Our target is a bacterial nucleotidyltransferase substrate binding protein of the HI0074 family.

Here is its sequence: MKEVLNKRLEKLKAHYKALKDYHDFIIKLGNIYEPFEFSALSLEERAVLEAYLKRFSSVQDYLGAKIFPLLLDVKGIPYKKMSEVLSLMEKEEIINLEEWIEFRNVRNELEHDYPDEIKQALEDLKFCVENFEKIEEIIKKVFEYVS

And here is the starting minibinder: MSDDVENFVSYQLWNISLEFAKLKEKGKATRETLEETADAFLGGIMKNFVQGFYNDGELTKEEPEEIKEEVKKEAKKLIEETLS

Here is the predicted structure of the unmutated complex.
Amino acid sequence: MKEVLNKRLEKLKAHYKALKDYHDFIIKLGNIYEPFEFSALSLEERAVLEAYLKRFSSVQDYLGAKIFPLLLDVKGIPYKKMSEVLSLMEKEEIINLEEWIEFRNVRNELEHDYPDEIKQALEDLKFCVENFEKIEEIIKKVFEYVS
Amino acid sequence: MSDDVENFVSYQLWNISLEFAKLKEKGKATRETLEETADAFLGGIMKNFVQGFYNDGELTKEEPEEIKEEVKKEAKKLIEETLS
């Protein structure tokens, strides 16, 4: 149990590091969240944005599917389904459930085909970049919970 | 089915259930819209996240297909529950 936890926490650190590296690059681009400014980005800059969005979403899935249930298992706290796991994470102040749902809603919007919705896609991108700090805080609380 | 597959499936079904609740709240929950929503969600999950987890060594060789089939199966049950 503790060996599995330690391995998953090391992978979480790697996911976080990748996300942070992309985030650090993106904030140097400045205000890119208007169609005019976005259209001026290079292919490489757009590739980093795509990588950030994918990693932002996959960190959330990793936390939800691999980390949160294991935290409860290690503490001997029973649960039956994912909604209970997430409610317990909120009770332990690891997440704010409304924020968590908002992150999922943005993820879902980014996966839709929006040929006429460049403005919405840029708002979702801005949201993910601006909310990096909240992902950072969740990860910090995961490490504090197990220490 | 492993605990990791079960937890991943459960997490994705939670995500799908929230989309279904939104459709129901708007009066747009029909068998067709729920099926289309579940199919689109599963497609995105397989393309963007399950494959990525497999490539990162988080899943075994067999688990992506196991996840796909289990999500499809459970989503059908969730559709029936939503329509009832």

None of these binders has been made or tested, so every structure and every effect on binding is a prediction.

We begin with S10W and L18V in the binder's first helix. Predicted affinity decreases sharply. At the start, S10 hydrogen-bonds to the backbone of target M82, and L18 rests against target I101 and R104. The mutant cannot be placed reliably on the target, so we can't apportion the loss. The starting design remains the running best.

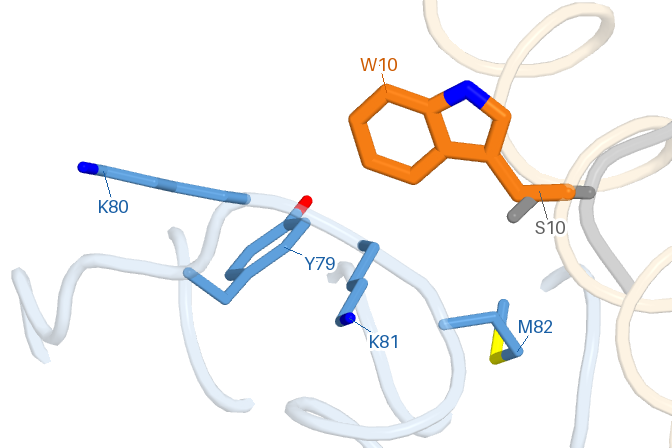
This is S10W near target K81 and M82, with the old side chain gray, the new one orange and target residues blue. In every panel, a dashed line is a polar contact in that particular model; the text follows the consensus of the predictions, so the two can differ.

Now take A40M, in the second helix. Predicted affinity holds about steady. Methionine reaches target H112 where alanine had no consistent partner, but binder E19 loses its hydrogen bond to target N108. The two may cancel, and we keep alanine.

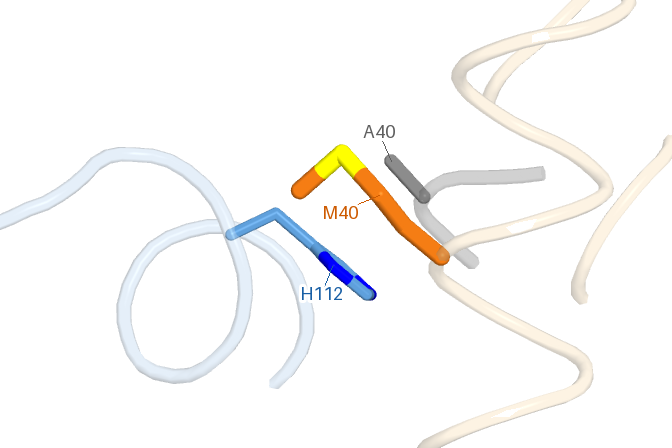
Here is A40M with target H112.

This design pairs S10F with F41Q, and predicted affinity is essentially unchanged. Phenylalanine gives up serine's hydrogen bond and only grazes target M82, while glutamine brushes target N108, where F41 was packed. Neither original contact seems indispensable here. We carry neither mutation forward.

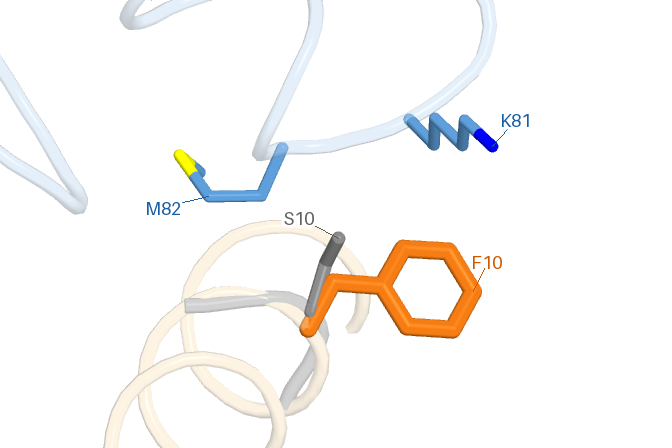
S10F appears beside target K81 and M82.

With D3K and F53L, predicted affinity increases. In the first helix, K3 lies against target Y79, whereas aspartate had no lasting contact. In the second, leucine gives up the ring's packing on target S58 and Y62. Binder N7 and Y11 also gain hydrogen bonds to target Y79 and D61, respectively, so the first helix may be better seated. The pair gives us a new running best.

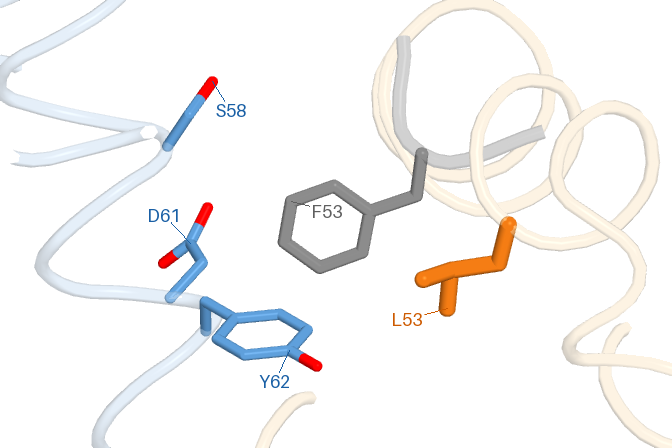
We see F53L with target S58, D61 and Y62.

To that we add N7W and K22D, and predicted affinity falls steeply. N7 was packed against target P69 and Y79, hydrogen-bonding to the latter, while K22 skimmed target N105 and N108. Tryptophan may be too bulky for asparagine's place, but no dependable arrangement emerges to tell us. We drop both.

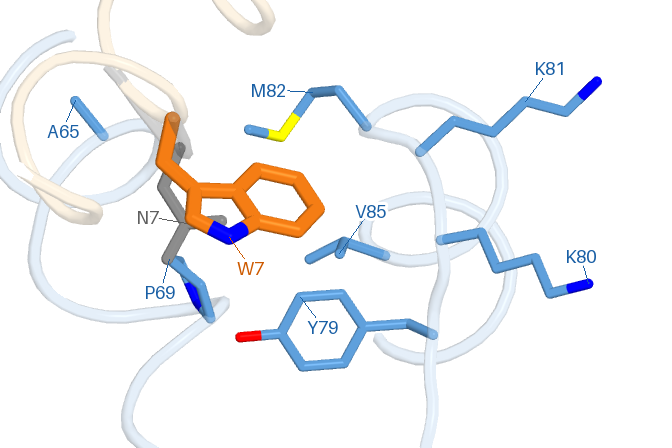
N7W is shown among target residues including P69, Y79 and M82.

What about D4H with L18Y? Predicted affinity decreases greatly. Histidine removes the negative charge that paired with target R8, and tyrosine puts a larger side chain where leucine met target R104. Either could hurt, but the new complex is too uncertain to interpret, and neither stays.

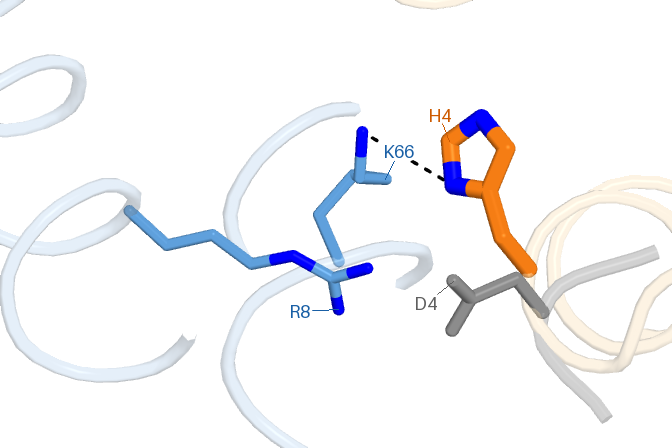
Here is D4H with target R8 and K66.

Next come F41L and I45F, both in the second helix. We get a large increase in predicted affinity. F41 was leaning on target R104, whereas leucine only brushes target N108 and E111. Position 45 has no stable target contact before or after. The gains lie elsewhere: binder W14 now packs against target R104, and binder F8 and L53 against target K66. Perhaps the pair adjusts how the binder's helices fit together. This becomes the running best.

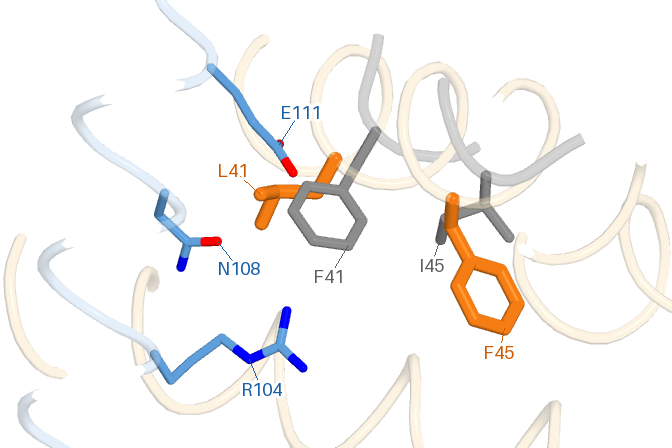
F41L and I45F appear with target R104, N108 and E111.

Combining F8R and F49D decreases predicted affinity substantially. F8 covered target A65 and K66, and F49 covered target D61 and A65. The new arginine forms a salt bridge with D61, but the new aspartate puts a negative charge beside that same acid. Repulsion and lost packing plausibly outweigh the bridge, so both rings stay.

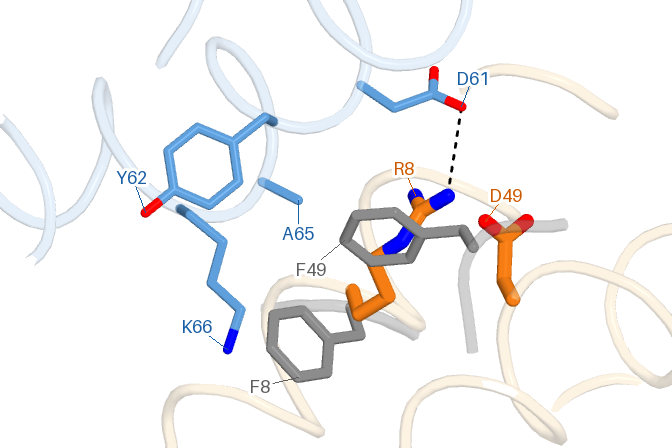
We see F49D and F8R with target D61, Y62, A65 and K66.

Now S10V, by itself. Predicted affinity drops a long way. Valine touches target M82 but cannot make serine's hydrogen bond, and binder K3, W14 and N15 each lose packing. The S10F design gave up that bond without evident cost, so valine's branched shape, awkward in a helix, may matter too. We retain serine.

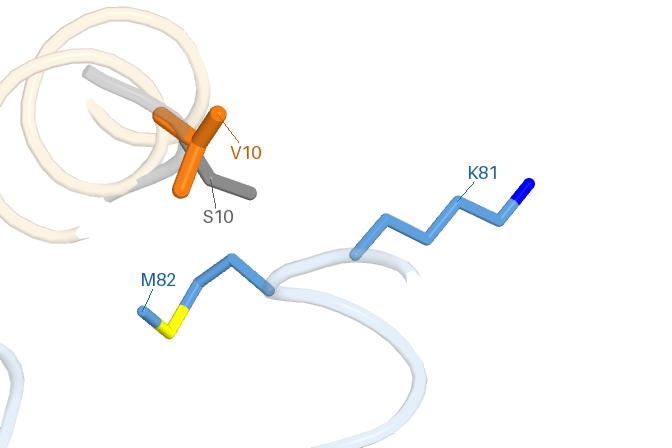
This is S10V beside target K81 and M82.

For K3W with K22H, the decrease in predicted affinity is large. K3 had a salt bridge to target D73 and lay against Y79; tryptophan instead spreads over target P69, L70 and D73. Histidine loses K22's faint contact with target N105. The missing charge pair is a reasonable suspect, though this design doesn't isolate it. Both lysines stay.

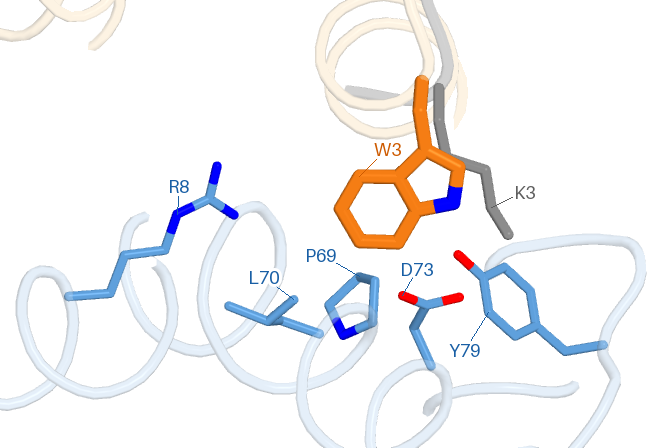
K3W is drawn with target R8, P69, L70, D73 and Y79.

Consider Y11S. Predicted affinity decreases. Tyrosine hydrogen-bonds to target D61 and lies across D61, G64, A65 and M82, of which serine keeps only A65. Binder Q12 and N15 pick up hydrogen bonds, but apparently these can't replace a broad ring with a polar tip. We keep tyrosine.

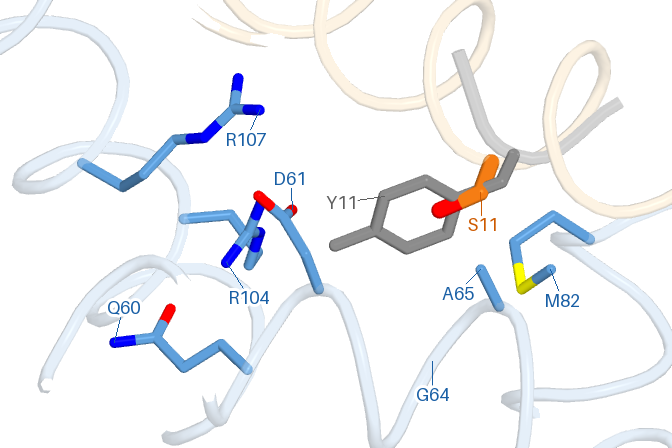
Here is Y11S among target residues including D61, G64, A65 and M82.

Put N7Q together with S10D, and predicted affinity goes down. Glutamine preserves the contacts with target P69 and Y79, while aspartate keeps the bond to the target's M82 backbone and adds packing on K81 and M82. Binder K3 does slip off target Y79, but otherwise the contacts offer little explanation. The running best stands.

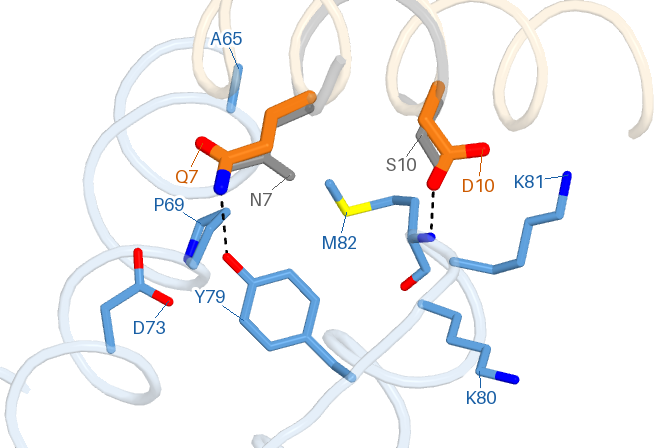
N7Q and S10D appear with target residues including P69, Y79, K81 and M82.

Our next design carries E19D, and predicted affinity increases. This first-helix acid keeps its charge but shortens by one carbon, exchanging a hydrogen bond to target N108 for a salt bridge with target R104. The shorter reach may suit this polar patch, even though binder K22 now sits near the like-charged R104 and binder W14 loses target I101. We adopt it as the running best.

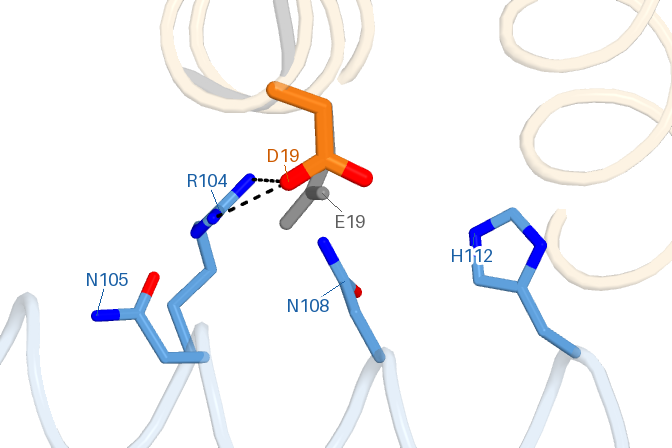
We see E19D with target R104, N105, N108 and H112.

F8E leaves predicted affinity about where it was. The ring's packing against target A65 and K66 dwindles to a light touch on A65, while binder F49 and L53 settle against target Y62, possibly compensating. That hints that losing this ring was not the main trouble with F8R and F49D. We stay with phenylalanine.

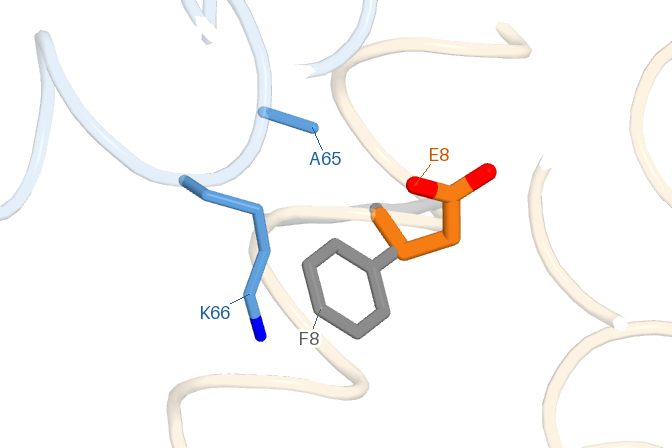
This is F8E beside target A65 and K66.

Then we have L18G. Predicted affinity increases. Leucine was packed against target I101 and R104, and glycine scarcely reaches R104. Binder W14, however, regains I101 and adds a backbone hydrogen bond to R104, while binder N15 trades its hydrogen bonds to R104 and N108 for a backbone one to target N108. Glycine usually costs a helix stability, but removing the side chain may let this one nestle closer. It joins the running best.

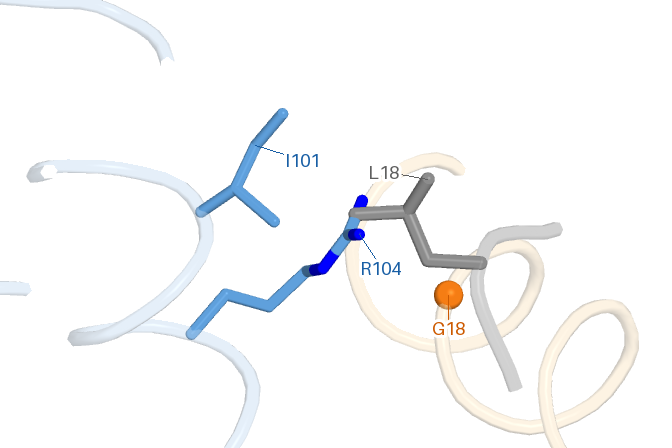
L18G is shown with target I101 and R104.

Now we try K3Q with F45L. Predicted affinity decreases sharply. Glutamine loses the salt bridge to target D73 and hardly meets Y79. Position 45 makes only glancing contacts either way, yet binder Y11 loses its bond to target D61, and binder F49 leaves target A65. Lost charge and altered packing within the binder could both contribute, and we keep neither mutation.

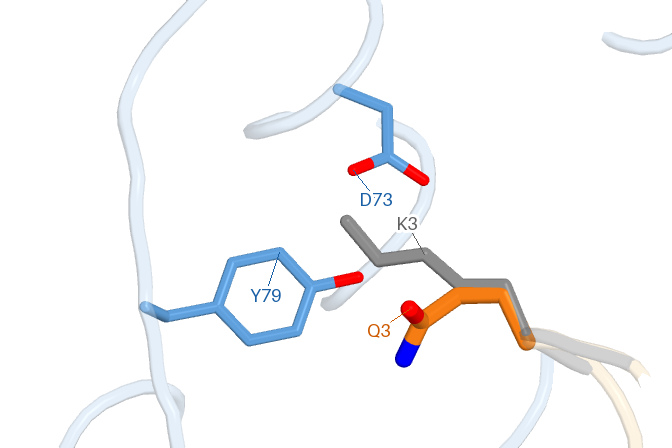
Here is K3Q with target D73 and Y79.

So the best design overall carries D3K, L18G, E19D, F41L, I45F and F53L. Its predicted affinity is far above that of the start, and its interface is modelled with confidence.

Here is its sequence: MSKDVENFVSYQLWNISGDFAKLKEKGKATRETLEETADALLGGFMKNFVQGLYNDGELTKEEPEEIKEEVKKEAKKLIEETLS

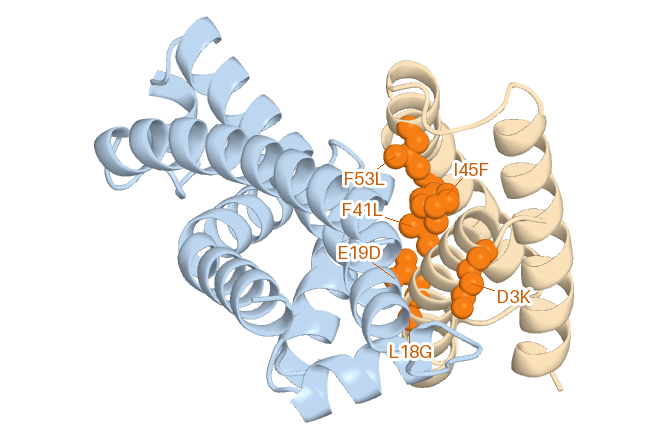
The whole final complex shows the target in pale blue and the binder in pale orange, with side chains that differ from the start as orange spheres.

What, then, does this target want? The predictions favor a first helix with aromatic anchors: Y11 lying across target G64, A65 and M82 while bonding to D61, and W14, which we never varied, against target M82, S83, L86, W100, I101 and R104. Around them they favor compact residues: N7 bonding to target Y79, S10 to the target's M82 backbone, glycine at 18, and aspartate at 19, which ends up bonded to target N108 and H112.

They also favor complementary charges, with binder K3 facing target D73, binder D4 facing R8, and binder D56 and E58 facing K11. On the second helix, the preferred combination is L41, F45 and L53, with F49 covering target D61, A65 and K66. Binder position 8 can give up its ring for glutamate.

And the predictions advise against valine at binder position 10 and serine at 11. More tentatively, since those mutations came in pairs, they argue against large rings at 7 and 18, removing the charges at 3 and 4, and placing an acid beside target D61.